# Tuning an antibody against a nickel-type superoxide dismutase maturation protease

An arginine on a short helix marks this site on the nickel-type superoxide dismutase maturation protease from Chloroflexota. The site also takes in largely hydrophobic strands, several loops and an acidic N-terminus.

Target sequence: MEGELPRSGWREMALWLIRRRRLFRVTGDSMTPTLMSGAVVMLDPRAYRSRRPQEDEIVVTRHPRNTGLQIVKRVAAVIESRTESSAPSIGLILASDNAAAGADSRTFGPVGLDLVLGKVVSCLRQ

Starting antibody Fv: VH: QVQLVQSGAEVKKPGASVKVSCKAFGYTFIMFDIHWVRQAPGQGLEWVGWISPYNGVTNYAQKFQGRVTMTRDTSISTAYMELSRLRSDDTAVYYCARLEARKRLGNIWGQGTMVTVSS VL: DIQMTQSPSSVSASVGDRVTIACRASESINYFLNWYQQRPGKAPQLLIYAASLLQSGVPSRFSGSGSGTDFTLTINSLQPEDFATYYCQQDYSTSYTFGGGTKLEIK

In silico complex, binder last:
């Protein structure tokens, strides 16, 4: 079970029908073997309204250098930076599950919470 | 419980080969890479390479290119490292490890396998 | 391969001391720097990942800092169990490398 994404069940389908889930189609091989290219996943766009992302969660974000592009990555770390005059800012260190493929925070550095579109909660179809 | 269990100690002569096994327990074997790291007596850690159990893709440190072969058998959740043309400076403890940058849950080490190369 | 240079190679300290260990990468590795502790006869154990984040179960007297090429491991108020060898390791590249190690000995 460790490292595997649960399959979508009836509960997830019901949440999708009432618009509490979005479908997202995975492109590329960066998340193999967890998610194959062409896989369809359930995204919870409200997962992070009241809490921050946690390590090991899979997220969809906008690419920080091309915000029209959406990417799917795993949260490898959550880092904080603080200034004396403001609340701590949160950055996500994003990583591909496939070490041989895909750009991640090795290339573009930490990703802010403002670019996070939601949490991947289940896989509908690989 | 998640663990990696390695094969027993080996004594080899120069020029021979050694094949060390690493069996995974308690997790889905194909979901995480297996790394091999060695440590000569009294020396530091030296990364040898990794293998993806999912598709068998490997990446070896330059120093070992041409002498190391990493394989796996997914039916028994086991990774292997074979080192050929052994010489005395290959004497070391060889570890397999699940070195996972994305989480504290992904860093699991085997118990180590002592390989001694002597004439 | 990215070279990782640790200093010092050894340090003698007393229980209660503050110790700082440095690690330098031959090129920028962003935050992809880990610290390991290895006690004699044991496999290494991860202490710190992503340069500054403590692994579960690691005492708060350990801390890490840095980004890019220069990184530091600090141990506040040394305890008897902290006498071990410490390694930095980068996972920025698909070909990992370890630093040469720092042996922390009791004075």

Antibody residues carry H: or L: for the heavy or light chain and are numbered sequentially along each; target residues have no prefix. At the start, the light chain meets R106, I79, I93 and E55, while the heavy chain covers the N-terminus and the P33 loop. All structures and effects on binding here are computed rather than measured, and they may be mistaken.

## H:F32Y and L:S52I

With H:F32Y and L:S52I, predicted affinity rises. H:F32 rests against E2, whereas the tyrosine hydrogen-bonds to its backbone. L:S52 has no stable partner, but isoleucine reaches I79, a natural hydrophobic match. Either change could be responsible, and both enter the template, the best design so far.

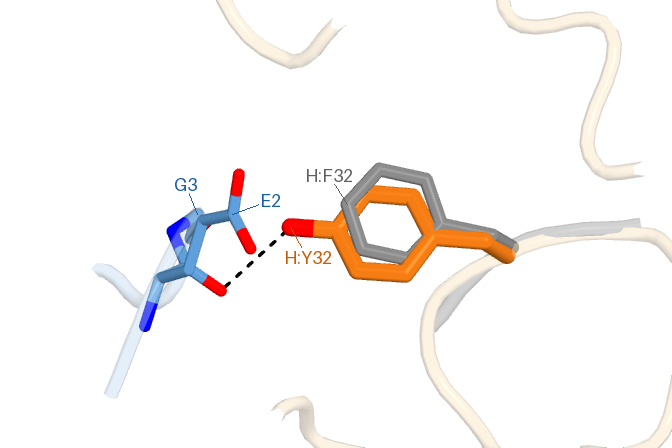
H:F32Y beside E2 and G3, with the old side chain gray, the new one orange and target residues blue. Only one of the repeated predictions is pictured each time, with dashes for its possible hydrogen bonds; only those that persist from model to model count as bonds in the text.

## L:L53D

L:L53D makes predicted affinity fall sharply. The leucine, in CDR-L2, lies against A77, and with aspartate the antibody cannot be placed reliably. A carboxylate probably suits neither this nonpolar strand nor the nearby E55.

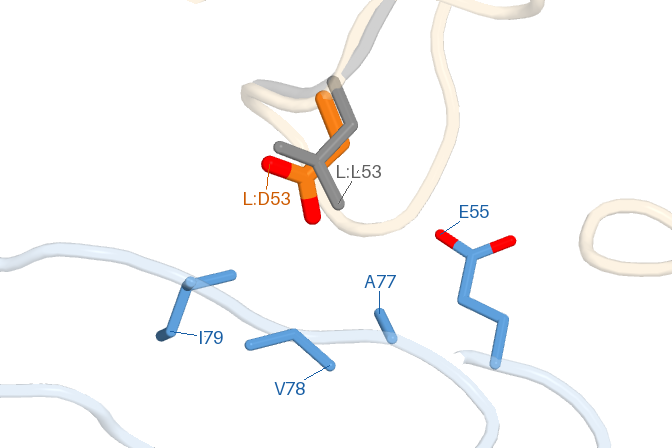
L:L53D overlaid on the template's pose, near E55, A77, V78 and I79.

## L:Q55K and L:Y92F

Predicted affinity rises with L:Q55K and L:Y92F, and both are kept. Phenylalanine preserves the packing and backbone hydrogen bond with R106, so the hydroxyl seems dispensable. Neither L:Q55 nor its replacement touches the target consistently, and H:Y32 loses its bond to E2. The contacts leave the gain unexplained.

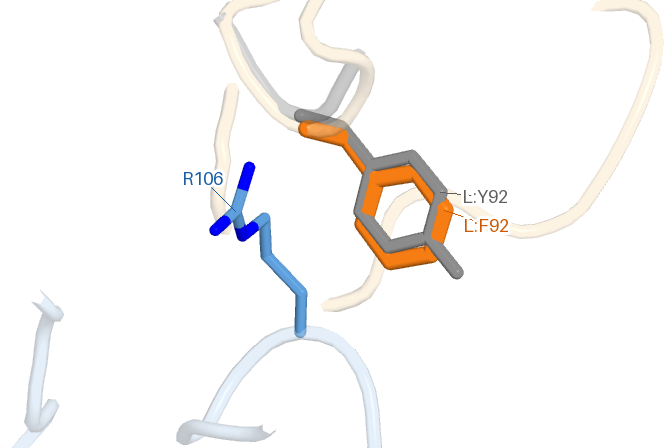
L:Y92F next to the target's R106.

## L:Y49I

For L:Y49I, predicted affinity falls. This framework tyrosine lies against E55 and hydrogen-bonds to it; the shorter, nonpolar isoleucine does neither, which likely explains the loss. Elsewhere, H:T28 gains a bond to E4, and H:R102 shifts from R74 toward A76 and the similarly charged R106.

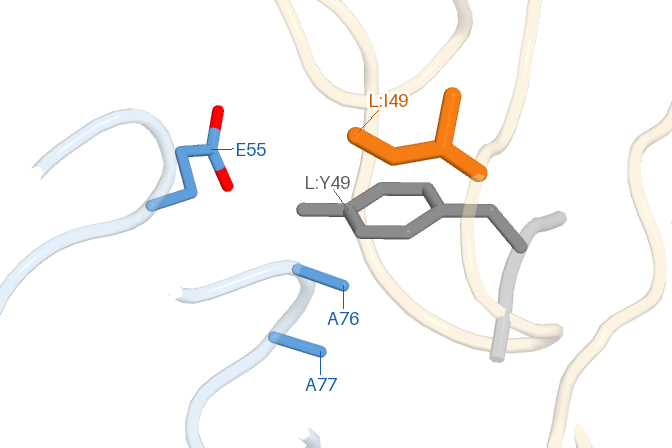
L:Y49I with E55, A76 and A77.

## H:Y27R and L:Y31D

When H:Y27R accompanies L:Y31D, predicted affinity falls steeply. In the template, H:Y27 only grazes E2, while L:Y31 covers I79, I93 and P110. Putting a charge on that hydrophobic patch looks costly, but the design has no dependable pose and the two effects cannot be separated.

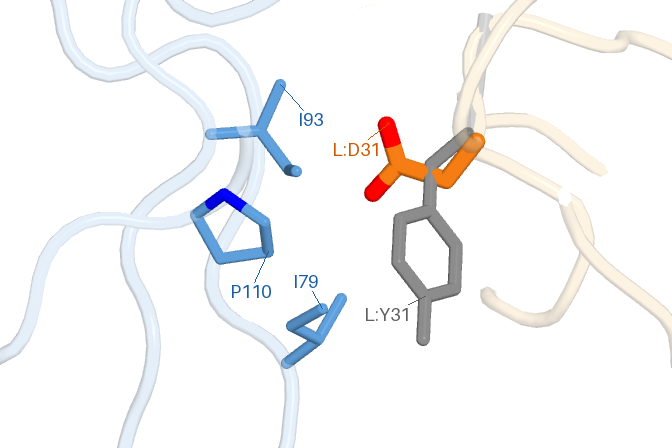
L:Y31D superimposed on the template's pose, beside I79, I93 and P110.

## H:Y27R and L:T94G

Pairing H:Y27R with L:T94G also brings a large fall in predicted affinity. The original residues merely brush E2 and the A99–A100 loop, respectively, and the new binding geometry is uncertain. H:Y27R is common to both falls, perhaps disturbing the shape of CDR-H1, but it is never tried alone.

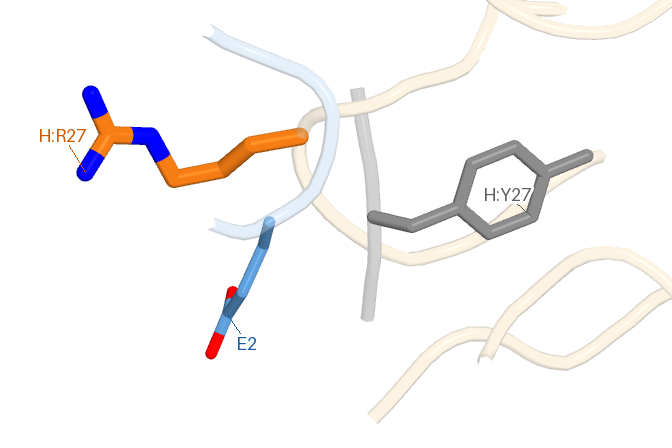
H:Y27R near the target's E2.

## L:N30G

L:N30G makes predicted affinity rise and joins the template. The asparagine hydrogen-bonds to the S105 backbone, while glycine makes no lasting contact, so contacts do not account for the result. Glycine may let CDR-L1 adopt a more comfortable conformation.

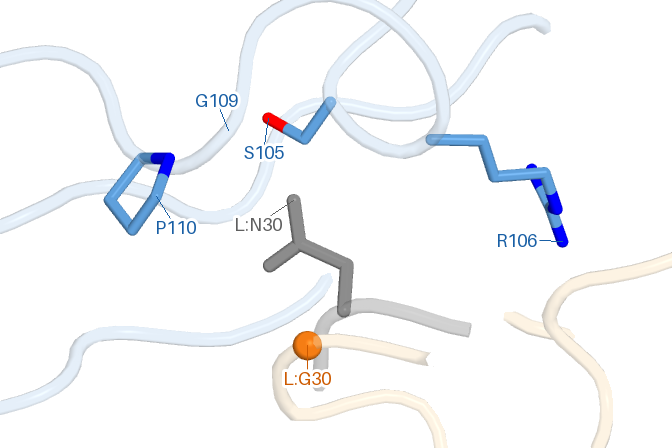
L:N30G with S105, R106, G109 and P110.

## L:Y49R and L:A50S

Predicted affinity falls with L:Y49R and L:A50S. Arginine forms a salt bridge with E55, serine trades alanine's glancing contact with A77 for a bond to the A76 backbone, and H:T28 bonds to E4. However, L:I52 leaves I79, and H:R102 loses the salt bridge it makes with D56 in the template. The new polar contacts apparently fail to repay what is displaced.

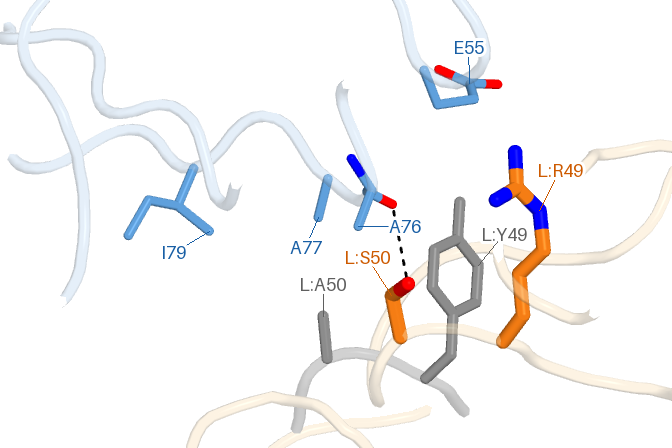
L:Y49R and L:A50S beside E55, A76, A77 and I79.

## L:F32W and L:F92D

With L:F32W and L:F92D, predicted affinity falls a long way. Both phenylalanines lie against R106, with L:F32 also meeting I93 and S105, and no reliable pose emerges after their replacement. Aspartate complements arginine's charge but removes a ring it can rest on, which may be the cost.

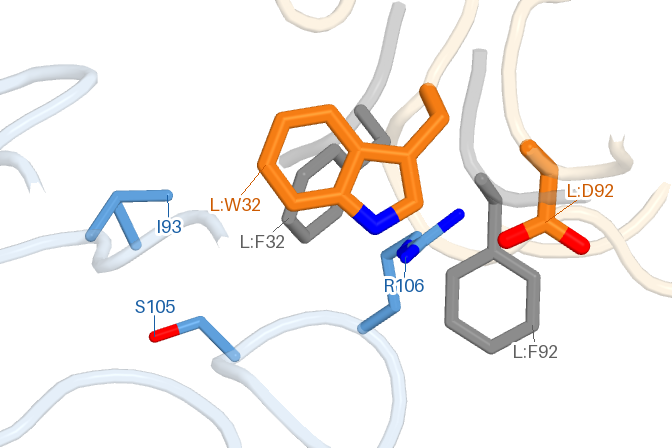
L:F32W and L:F92D with I93, S105 and R106.

## H:Y32H and H:R98Q

The design with H:Y32H and H:R98Q shows a fall in predicted affinity. Both original residues touch E2 only lightly in this template; histidine still does, while glutamine loses contact. H:R102 gives up D56 and R74 for A76, and H:Y54 gains T32. The lost D56 salt bridge or reduced positive charge near E2 could contribute.

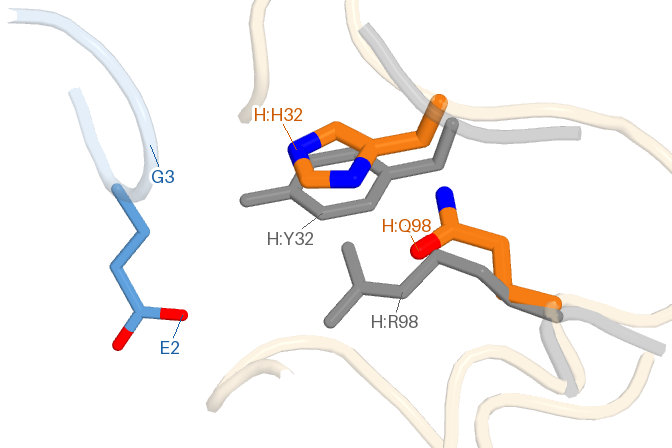
H:Y32H and H:R98Q near E2 and G3.

## H:E100K and L:F32W

Combining H:E100K with L:F32W, predicted affinity rises, and this design becomes the template. Tryptophan offers a larger ring to the same I93, S105 and R106. Neither H:E100 nor the lysine has a steady partner, though positive charge may suit the acidic surroundings. Meanwhile, H:R102 moves from R74 to A76, and L:L53 leaves A77. Credit cannot be assigned, but tryptophan's acceptability here points to L:F92D as the earlier problem.

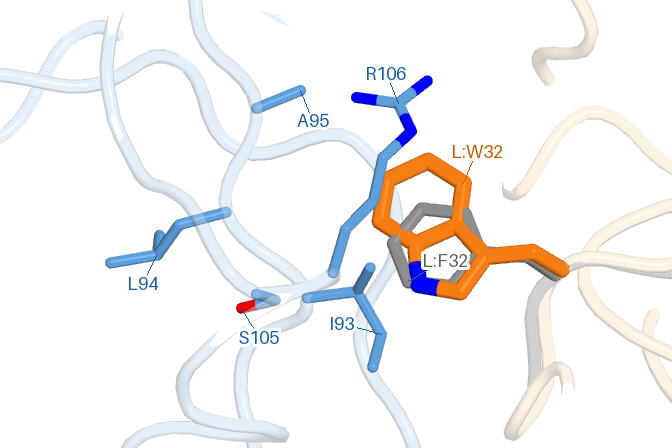
L:F32W among I93, L94, A95, S105 and R106.

## L:W32M and L:F92W

Predicted affinity falls heavily with L:W32M and L:F92W. Methionine only skims I93 and R106, where tryptophan sits closely. L:W92 still lies against R106 but lacks the backbone hydrogen bond. Both changes plausibly loosen the fit around this arginine.

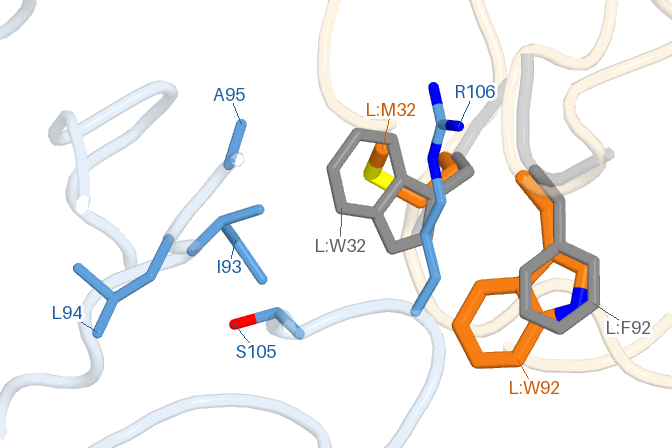
L:W32M and L:F92W with I93, L94, A95, S105 and R106.

## H:R102S and H:K103N

H:R102S and H:K103N leave predicted affinity about level, so the template stays. Serine gives up the D56 salt bridge and A76 packing, barely reaching E55 and D56. Asparagine keeps the bond to E55, which runs through the antibody's backbone. Neither long side chain appears essential, weakening the lost salt bridge as an explanation for earlier falls.

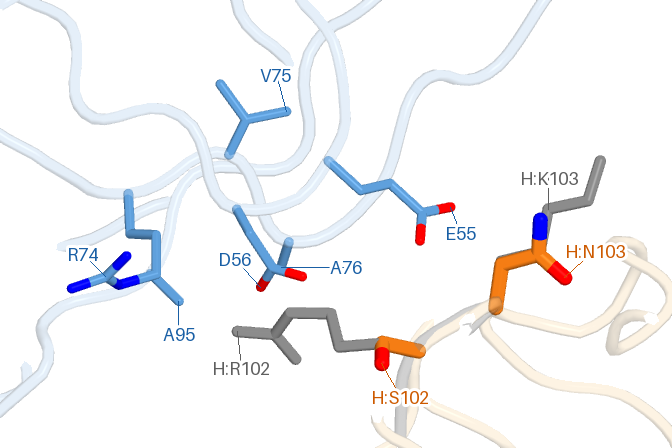
H:R102S and H:K103N near E55, D56, R74, V75, A76 and A95.

## H:I30F and L:Y49N

After H:I30F and L:Y49N, predicted affinity falls. Phenylalanine firms up a marginal contact with P33, but asparagine abandons E55 and just brushes A76. Heavy-chain contacts also rearrange, with packing lost at E2 and E4. The cause is not isolated, although every replacement of L:Y49 accompanies a fall.

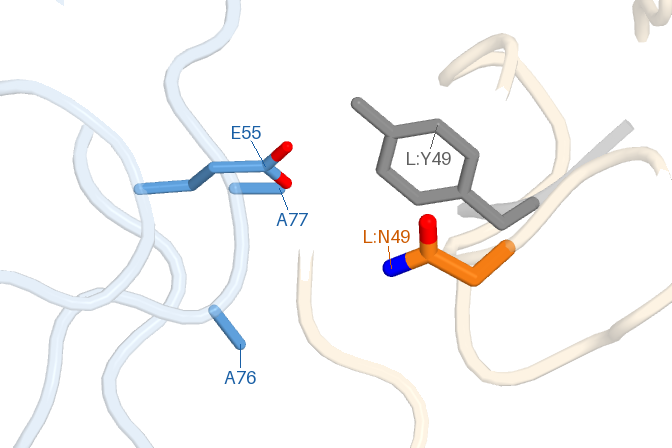
L:Y49N beside E55, A76 and A77.

## H:Y54R and L:W32Y

H:Y54R with L:W32Y makes predicted affinity fall sharply. L:Y32 retains tryptophan's partners and adds a bond to the R106 backbone. H:Y54 spans T32, P33 and M36, whereas arginine keeps only P33, and H:W50 comes off A99. Lost heavy-chain packing is a plausible cause, though the smaller light-chain ring may contribute.

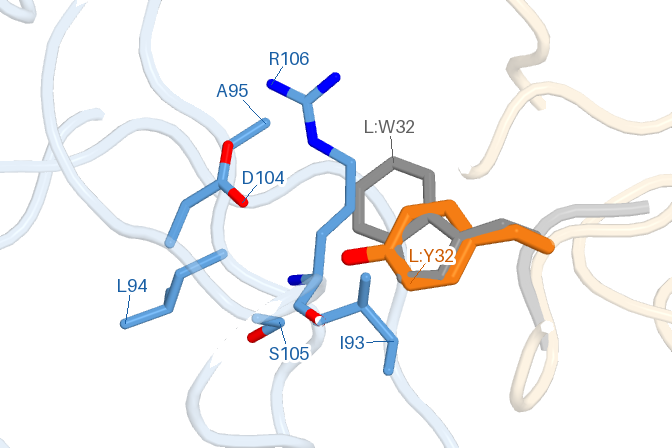
L:W32Y with I93, L94, A95, D104, S105 and R106.

## H:K103G and L:D91Q

Predicted affinity is essentially unchanged by H:K103G and L:D91Q, and neither is adopted. Glycine's backbone bonds to D56 in place of E55. Both CDR-L3 backbone bonds to R106 disappear, while H:Y32 gains a bond to E2 and H:R102 returns from A76 to R74. Gains and losses may simply cancel.

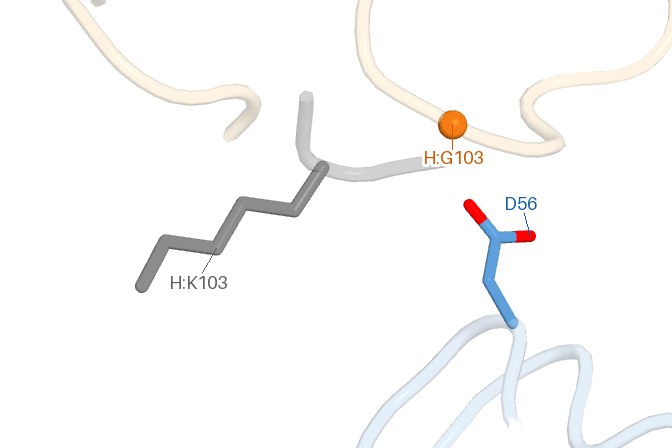
H:K103G near D56, with the template overlaid on the new pose.

## The final design and what the target favors

The best design is the one made with H:E100K and L:F32W, which also carries H:F32Y, L:S52I, L:Q55K, L:Y92F and L:N30G. Its predicted affinity is far above the start's, and its interface is modelled with confidence.

Final sequence: VH: QVQLVQSGAEVKKPGASVKVSCKAFGYTFIMYDIHWVRQAPGQGLEWVGWISPYNGVTNYAQKFQGRVTMTRDTSISTAYMELSRLRSDDTAVYYCARLKARKRLGNIWGQGTMVTVSS VL: DIQMTQSPSSVSASVGDRVTIACRASESIGYWLNWYQQRPGKAPQLLIYAAILLKSGVPSRFSGSGSGTDFTLTINSLQPEDFATYYCQQDFSTSYTFGGGTKLEIK

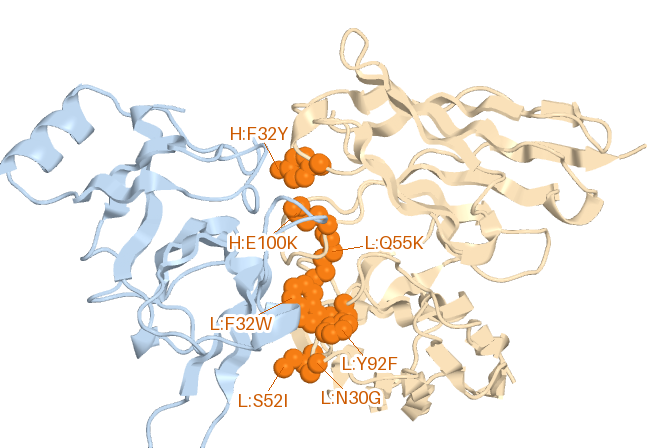
The final complex, with the target pale blue, the antibody pale orange and side chains that differ from the start as orange spheres.

The predictions favor aromatic rings around R106, specifically L:W32 and L:F92, with glycine nearby at L:G30. The I79 patch prefers the hydrophobic surfaces of L:Y31, L:I52 and L:L53. E55 is best served by L:Y49, even over an arginine that forms a salt bridge. On the heavy chain, H:M31 and H:Y54 cover the P33 loop, and H:Y32 and H:R98 offer E2 a hydrogen bond and a countercharge. H:R102 and H:K103 look more tolerant of change.

The same predictions argue against acidic residues in place of the light chain's hydrophobic contacts, against replacing L:Y49 and, less certainly, against arginine in place of H:Y27 or H:Y54. On this surface, they favor preserving close packing over adding polar contacts at its expense.